Researcher: The binder covers a face of an ester cyclase built from strands and adjoining loops, with hydrophobic side chains set among charged ones.

The target sequence is MPNEDIWLTVATDVIGGGKLDLIDELFASDFVEHLPQPPGMPTGRDGFRLFCSQLHQAFPDLNLDVVHKFDSDDKHIGHVRLSGTMTGEFFGMPPANKAATWEEMHIVRVDGGQVKEHWGVVDQFGMLQQLGFVPAPGGH

The 79-residue minibinder starts as MRVRQVGPNEFEIYFEDSDEPVYVDADDSSTFYVPKGPNADRVLGVAVLRTDDYYIVAVLYRDEDGEVRMEVDEVPIED

Predicted structure:
Amino acid sequence: MPNEDIWLTVATDVIGGGKLDLIDELFASDFVEHLPQPPGMPTGRDGFRLFCSQLHQAFPDLNLDVVHKFDSDDKHIGHVRLSGTMTGEFFGMPPANKAATWEEMHIVRVDGGQVKEHWGVVDQFGMLQQLGFVPAPGGH
Amino acid sequence: MRVRQVGPNEFEIYFEDSDEPVYVDADDSSTFYVPKGPNADRVLGVAVLRTDDYYIVAVLYRDEDGEVRMEVDEVPIED
């Protein structure tokens, strides 16, 4: 891949665009995921690939907007806003057939032109409320 | 936003519209914390990453207008 901005390529092309073949080019073979994952998730790159695959299965119309980015040495941090309609399954959860918009923060450590580590923050509770899997505060 | 280290892996986060901190105890670069104070529910998540010389404290939160923002502070390590 071009070396302009690996975080941006991961956020927009891999996560947002579902270009999962890029993972083998961009991610180190010893890549470590720090974001808590569903039980049984493969480690490393295979886990990241499976998660993105499930995300695109659930939201075929997934859109990702980059809101803000910050770089600190070898750490690259960004705020993204995702949206879509859940028309497919997600790790066995049936489709809700509802739209959601939610916020995420993604941090990668880059070394030797490859992603070595990833941390993430996902507003998962807010997303699940919009989809109807958990009760919304004050009602439905 | 400003971040103050108050102990090893312990931080206070202040938003511009309040003098009341959000308390964060980040025992291993966790993105999870136990919020305290009237502003704790404004925080969607915190990542604390330790480097050799400083902490990176990245906060995803709702501002006073309800908009979600990310802010990052680099906090010198104070033993």

What kind of evidence is there?

Modeller: Every structure and every effect on binding is computed, and none is measured.

Researcher: What do the binder mutations L44->I, A47->I and T51->E do?

Modeller: The design ranks better and becomes the parent sequence. On the fifth strand, A47 hardly reaches the target, whereas I47 packs against target M105, I107, W119, G120 and V121, plausibly filling a hydrophobic gap. Loop residue E51 gains a salt bridge to target K75, though near the acidic D73 and D74. I44 keeps target D123 but loses E103. No single mutation can take the credit.

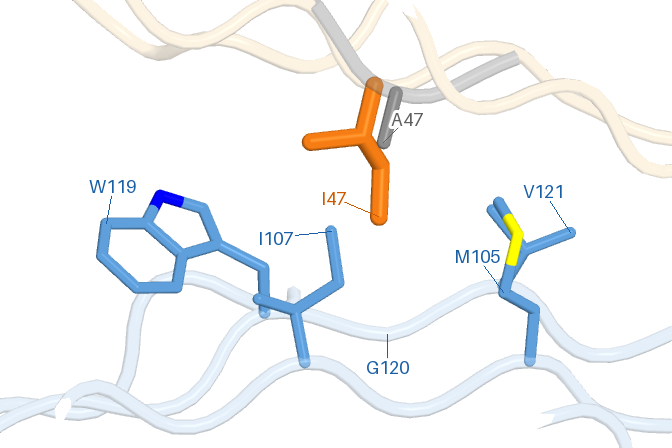
A47->I beside target M105, I107, W119, G120 and V121, with the old side chain gray, the new one orange and target residues blue. Dashes in these pictures mark polar contacts in a single prediction; a bond that most other predictions lack is treated as absent in the text.

Researcher: What about Y33->F, L49->I and E64->Y?

Modeller: The ranking is about the same, so the parent stays. Positions 33 and 64 make no steady target contact. On the fifth strand, I49 retains leucine's packing against target I107 and W119 but drops K75.

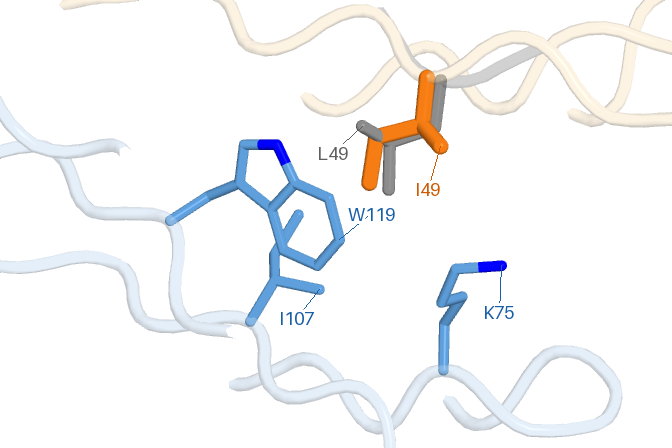
L49->I with target K75, I107 and W119.

Researcher: And F32->E with P35->L?

Modeller: This pair is expected to help, and joins the earlier three mutations in the parent sequence. Neither loop position 32 nor strand position 35 steadily touches the target, before or after. Binder M70 regains a contact with target K69, but the contacts do not really explain the gain.

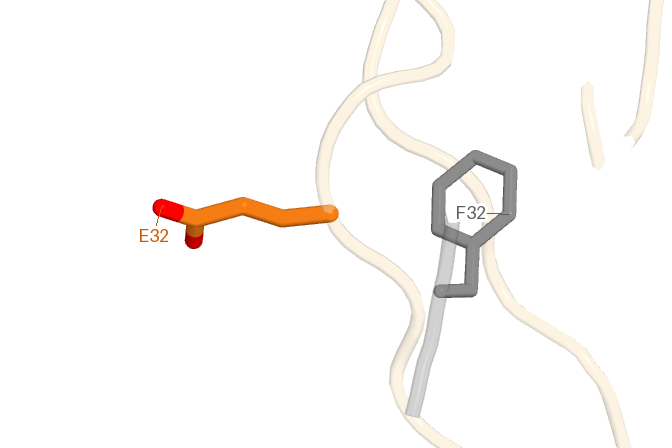
F32->E, with no target residue close enough to draw.

Researcher: How do Y33->F, D41->P and V48->I fare?

Modeller: They leave the ranking essentially unchanged and are not kept. Old and new side chains alike lack steady target contacts.

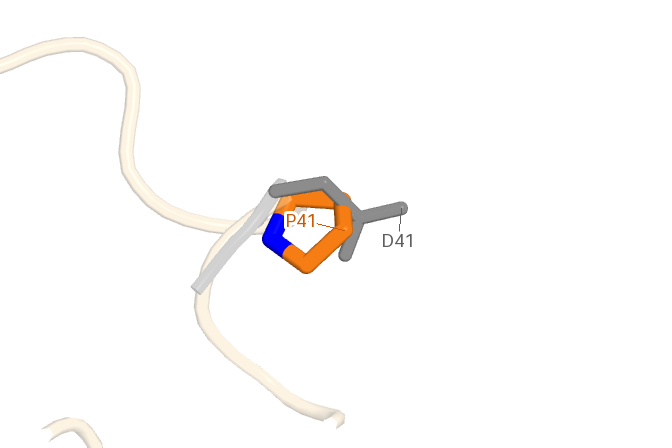
D41->P, with no target residue near enough to show.

Researcher: What happens with Y54->F and Y55->F?

Modeller: The design ranks level with the parent. On the sixth strand, losing Y54's hydroxyl removes a hydrogen bond to target S72, which therefore seems dispensable. Position 55 has no steady contact either way.

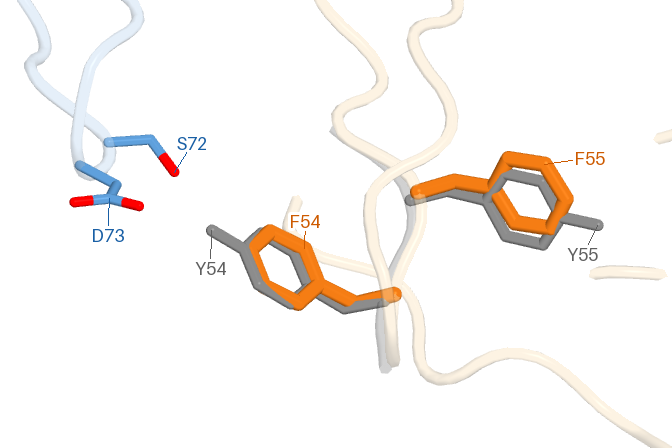
Y54->F and Y55->F with target S72 and D73.

Researcher: And I44->V with E51->S?

Modeller: It ranks far worse. The parent's I44 rests against target D123 and its E51 pairs with K75. Valine is shorter and serine uncharged, so both contacts might suffer, but the variant's placement is too uncertain to tell.

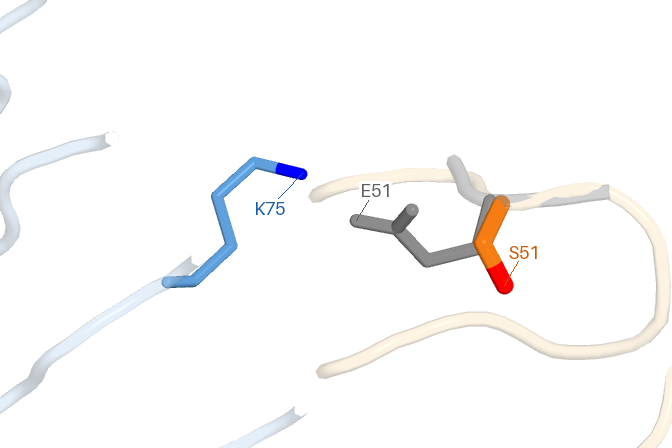
E51->S laid onto the parent's pose, with target K75.

Researcher: What does L49->I do alongside Y54->F?

Modeller: No real change is expected. I49 still meets target I107 and W119, and F54 only grazes S72. Even together, the lost K75 packing and S72 hydrogen bond appear to matter little.

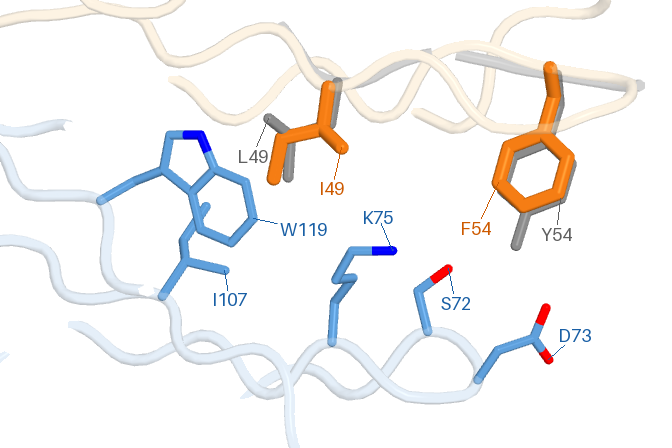
L49->I and Y54->F with target S72, D73, K75, I107 and W119.

Researcher: How about I44->T and I56->R?

Modeller: These are expected to hurt. T44 still touches target D123. On the sixth strand, I56 packs against target S72 and K75; arginine instead hydrogen-bonds to S72, forms a salt bridge with D73 and touches I77, but brings positive charge near K75. Binder Y54, M70 and E74 each lose a contact. The new polar bonds may not repay that disruption, though threonine could also contribute.

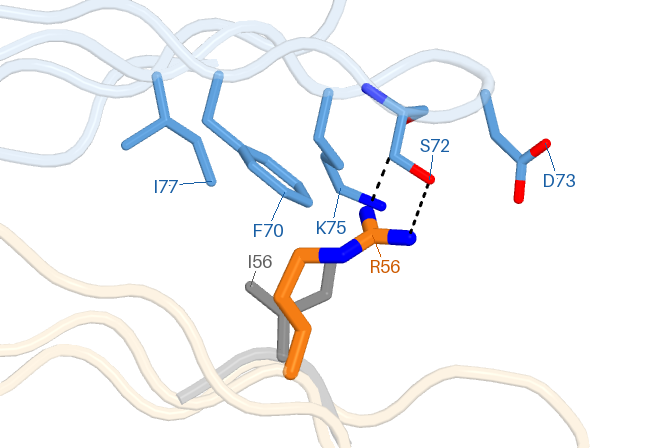
I56->R with target F70, S72, D73, K75 and I77.

Researcher: What comes of Y54->W, L60->Q and E74->I?

Modeller: The design ranks worse. On the sixth strand, L60 packs against target H79, E103, E104 and M105; glutamine hydrogen-bonds to the E104 backbone but gives up H79 and E103. W54 and the seventh strand's I74 both lack their predecessors' hydrogen bonds to target S72, although I74 still touches F70. Reduced packing is one possible cause.

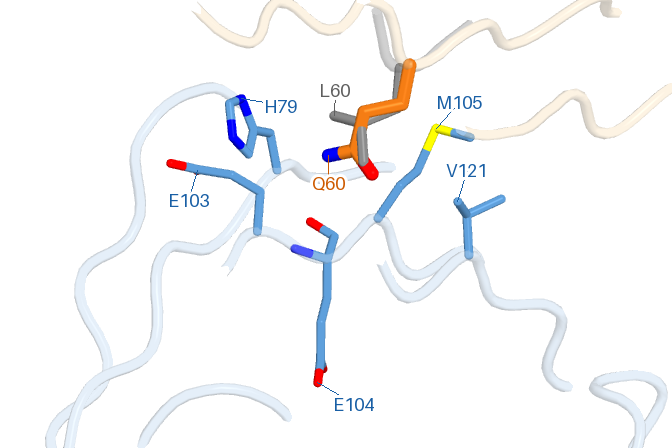
L60->Q with target H79, E103, E104, M105 and V121.

Researcher: And Y54->F with D79->N?

Modeller: The ranking holds about steady. F54 again forgoes the bond to target S72, and binder position 79, at the chain's end, has no lasting contact with either side chain.

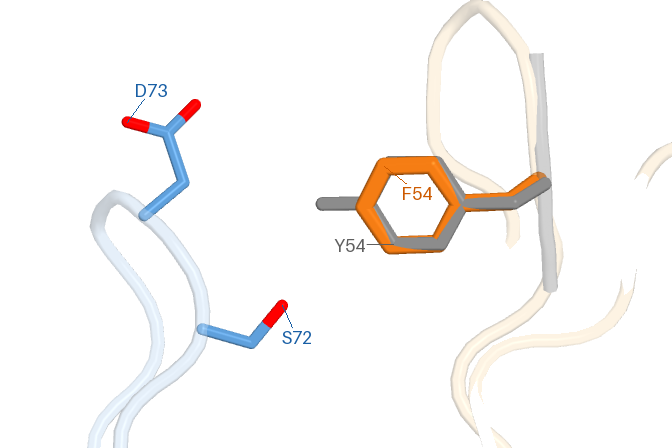
Y54->F with target S72 and D73.

Researcher: What about I44->M, E51->D and M70->H?

Modeller: They are expected to hurt a great deal. M44 and D51 keep their predecessors' target partners. The seventh strand changes more: M70 lies against target H68, K69, I77, G78, H79 and M105, while histidine hydrogen-bonds to H68 and H79 but loses K69, I77 and G78. A flexible, nonpolar chain probably fits better here, although the mutation is not isolated.

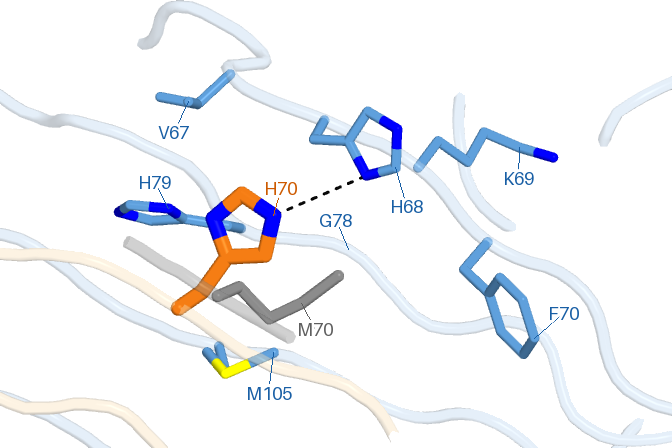
M70->H with target V67, H68, K69, F70, G78, H79 and M105.

Researcher: How do L49->I, L60->V and M70->Q compare?

Modeller: This design ranks far below the parent. I49 keeps all of leucine's contacts here. The shorter V60 holds target M105 and gains V121, but loses H79, E103 and E104. Q70 hydrogen-bonds to the target's H79 backbone, yet packs only against H79 and M105. Binder Y54, I56 and E74 also lose contacts. Since L49->I is tolerated elsewhere, thinner packing at 60 and 70 is the likelier cause.

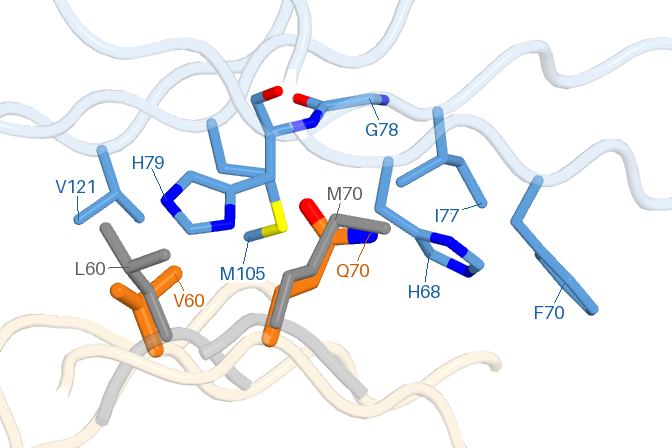
M70->Q and L60->V with target H68, F70, I77, G78, H79, M105 and V121.

Researcher: And Y33->F with L49->I?

Modeller: The effect is expected to be neutral. F33 has no steady contact, and I49 keeps target I107 and W119 without K75. Binder contacts to target S72 and K69 also drop away, at no evident cost.

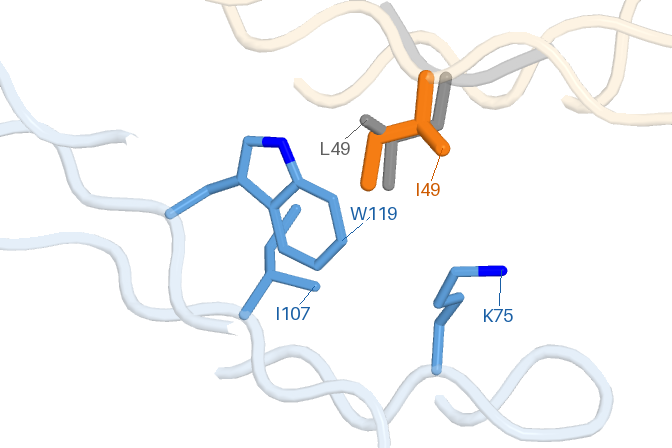
L49->I beside target K75, I107 and W119.

Researcher: What of Q5->R, S29->E and L49->I?

Modeller: They rank much like the parent. The new charges, on the first strand and in a loop, find no steady target partner, and I49 preserves the hydrophobic contacts.

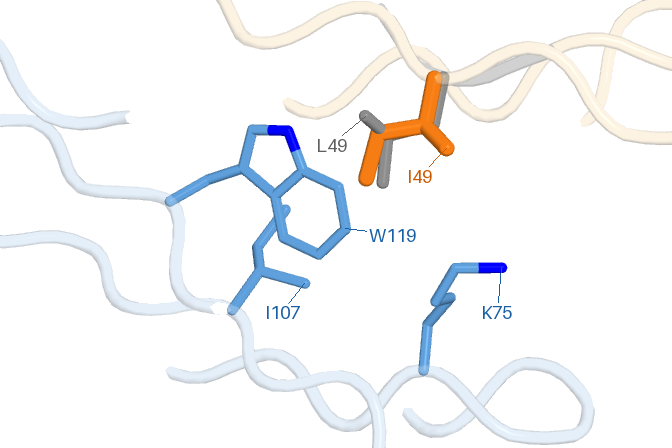
L49->I shown with target K75, I107 and W119.

Researcher: And A26->M with L49->I?

Modeller: Little difference is expected. Position 26, on the third strand, stays out of steady contact despite growing, while I49 again lies against target I107 and W119.

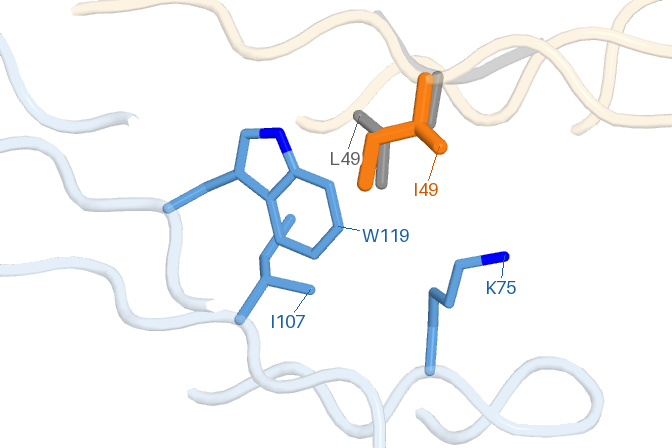
L49->I and target residues K75, I107 and W119.

Researcher: What do E51->G and E74->A do?

Modeller: The pair ranks worse. G51 loses the salt bridge to target K75, and A74 loses both the packing on F70 and the hydrogen bond to S72. Binder I56 and M70 also shed a contact each. At least one glutamate probably contributes.

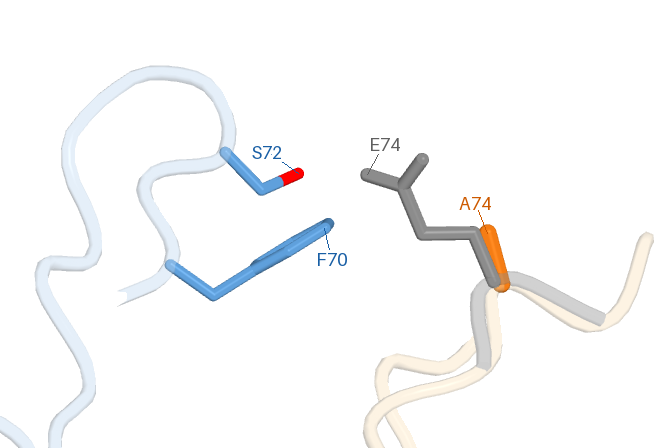
E74->A with target F70 and S72.

Researcher: Which design is best overall?

Modeller: The one carrying F32->E, P35->L, L44->I, A47->I and T51->E. It ranks far better than the start, with a confidently predicted interface.

Its sequence is MRVRQVGPNEFEIYFEDSDEPVYVDADDSSTEYVLKGPNADRVIGVIVLREDDYYIVAVLYRDEDGEVRMEVDEVPIED

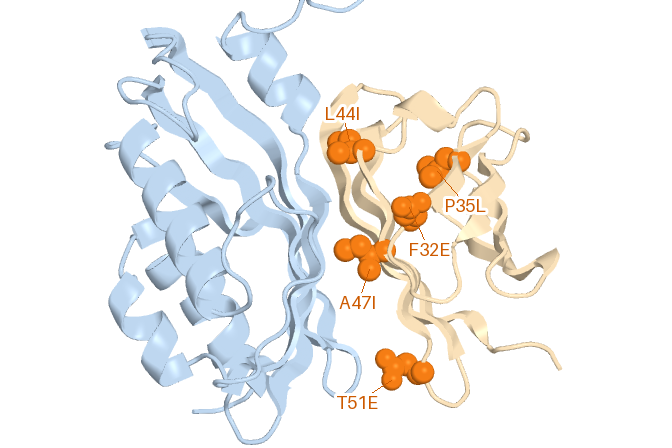
The final complex, with the target pale blue, the binder pale orange and the mutated side chains as orange spheres.

Researcher: What does this target want from a binder?

Modeller: The predictions favor nonpolar side chains across its strands: isoleucine at binder 47 against target M105, I107 and W119, leucine or isoleucine at 49, leucine at 60 by target H79 and M105, and methionine at 70 over target I77, G78 and H79. They also favor keeping binder I44 and I56, and glutamates at 51 and 74, facing target K75 and S72 respectively. E32 and L35 are favored as a pair for unclear reasons, while Y54's hydroxyl is optional.

Designs that shorten these contacting side chains, or trade packing at 56, 60 or 70 for polar bonds, rank worse, so those changes are the ones to avoid. Because the mutations come in groups, each position's role remains an inference.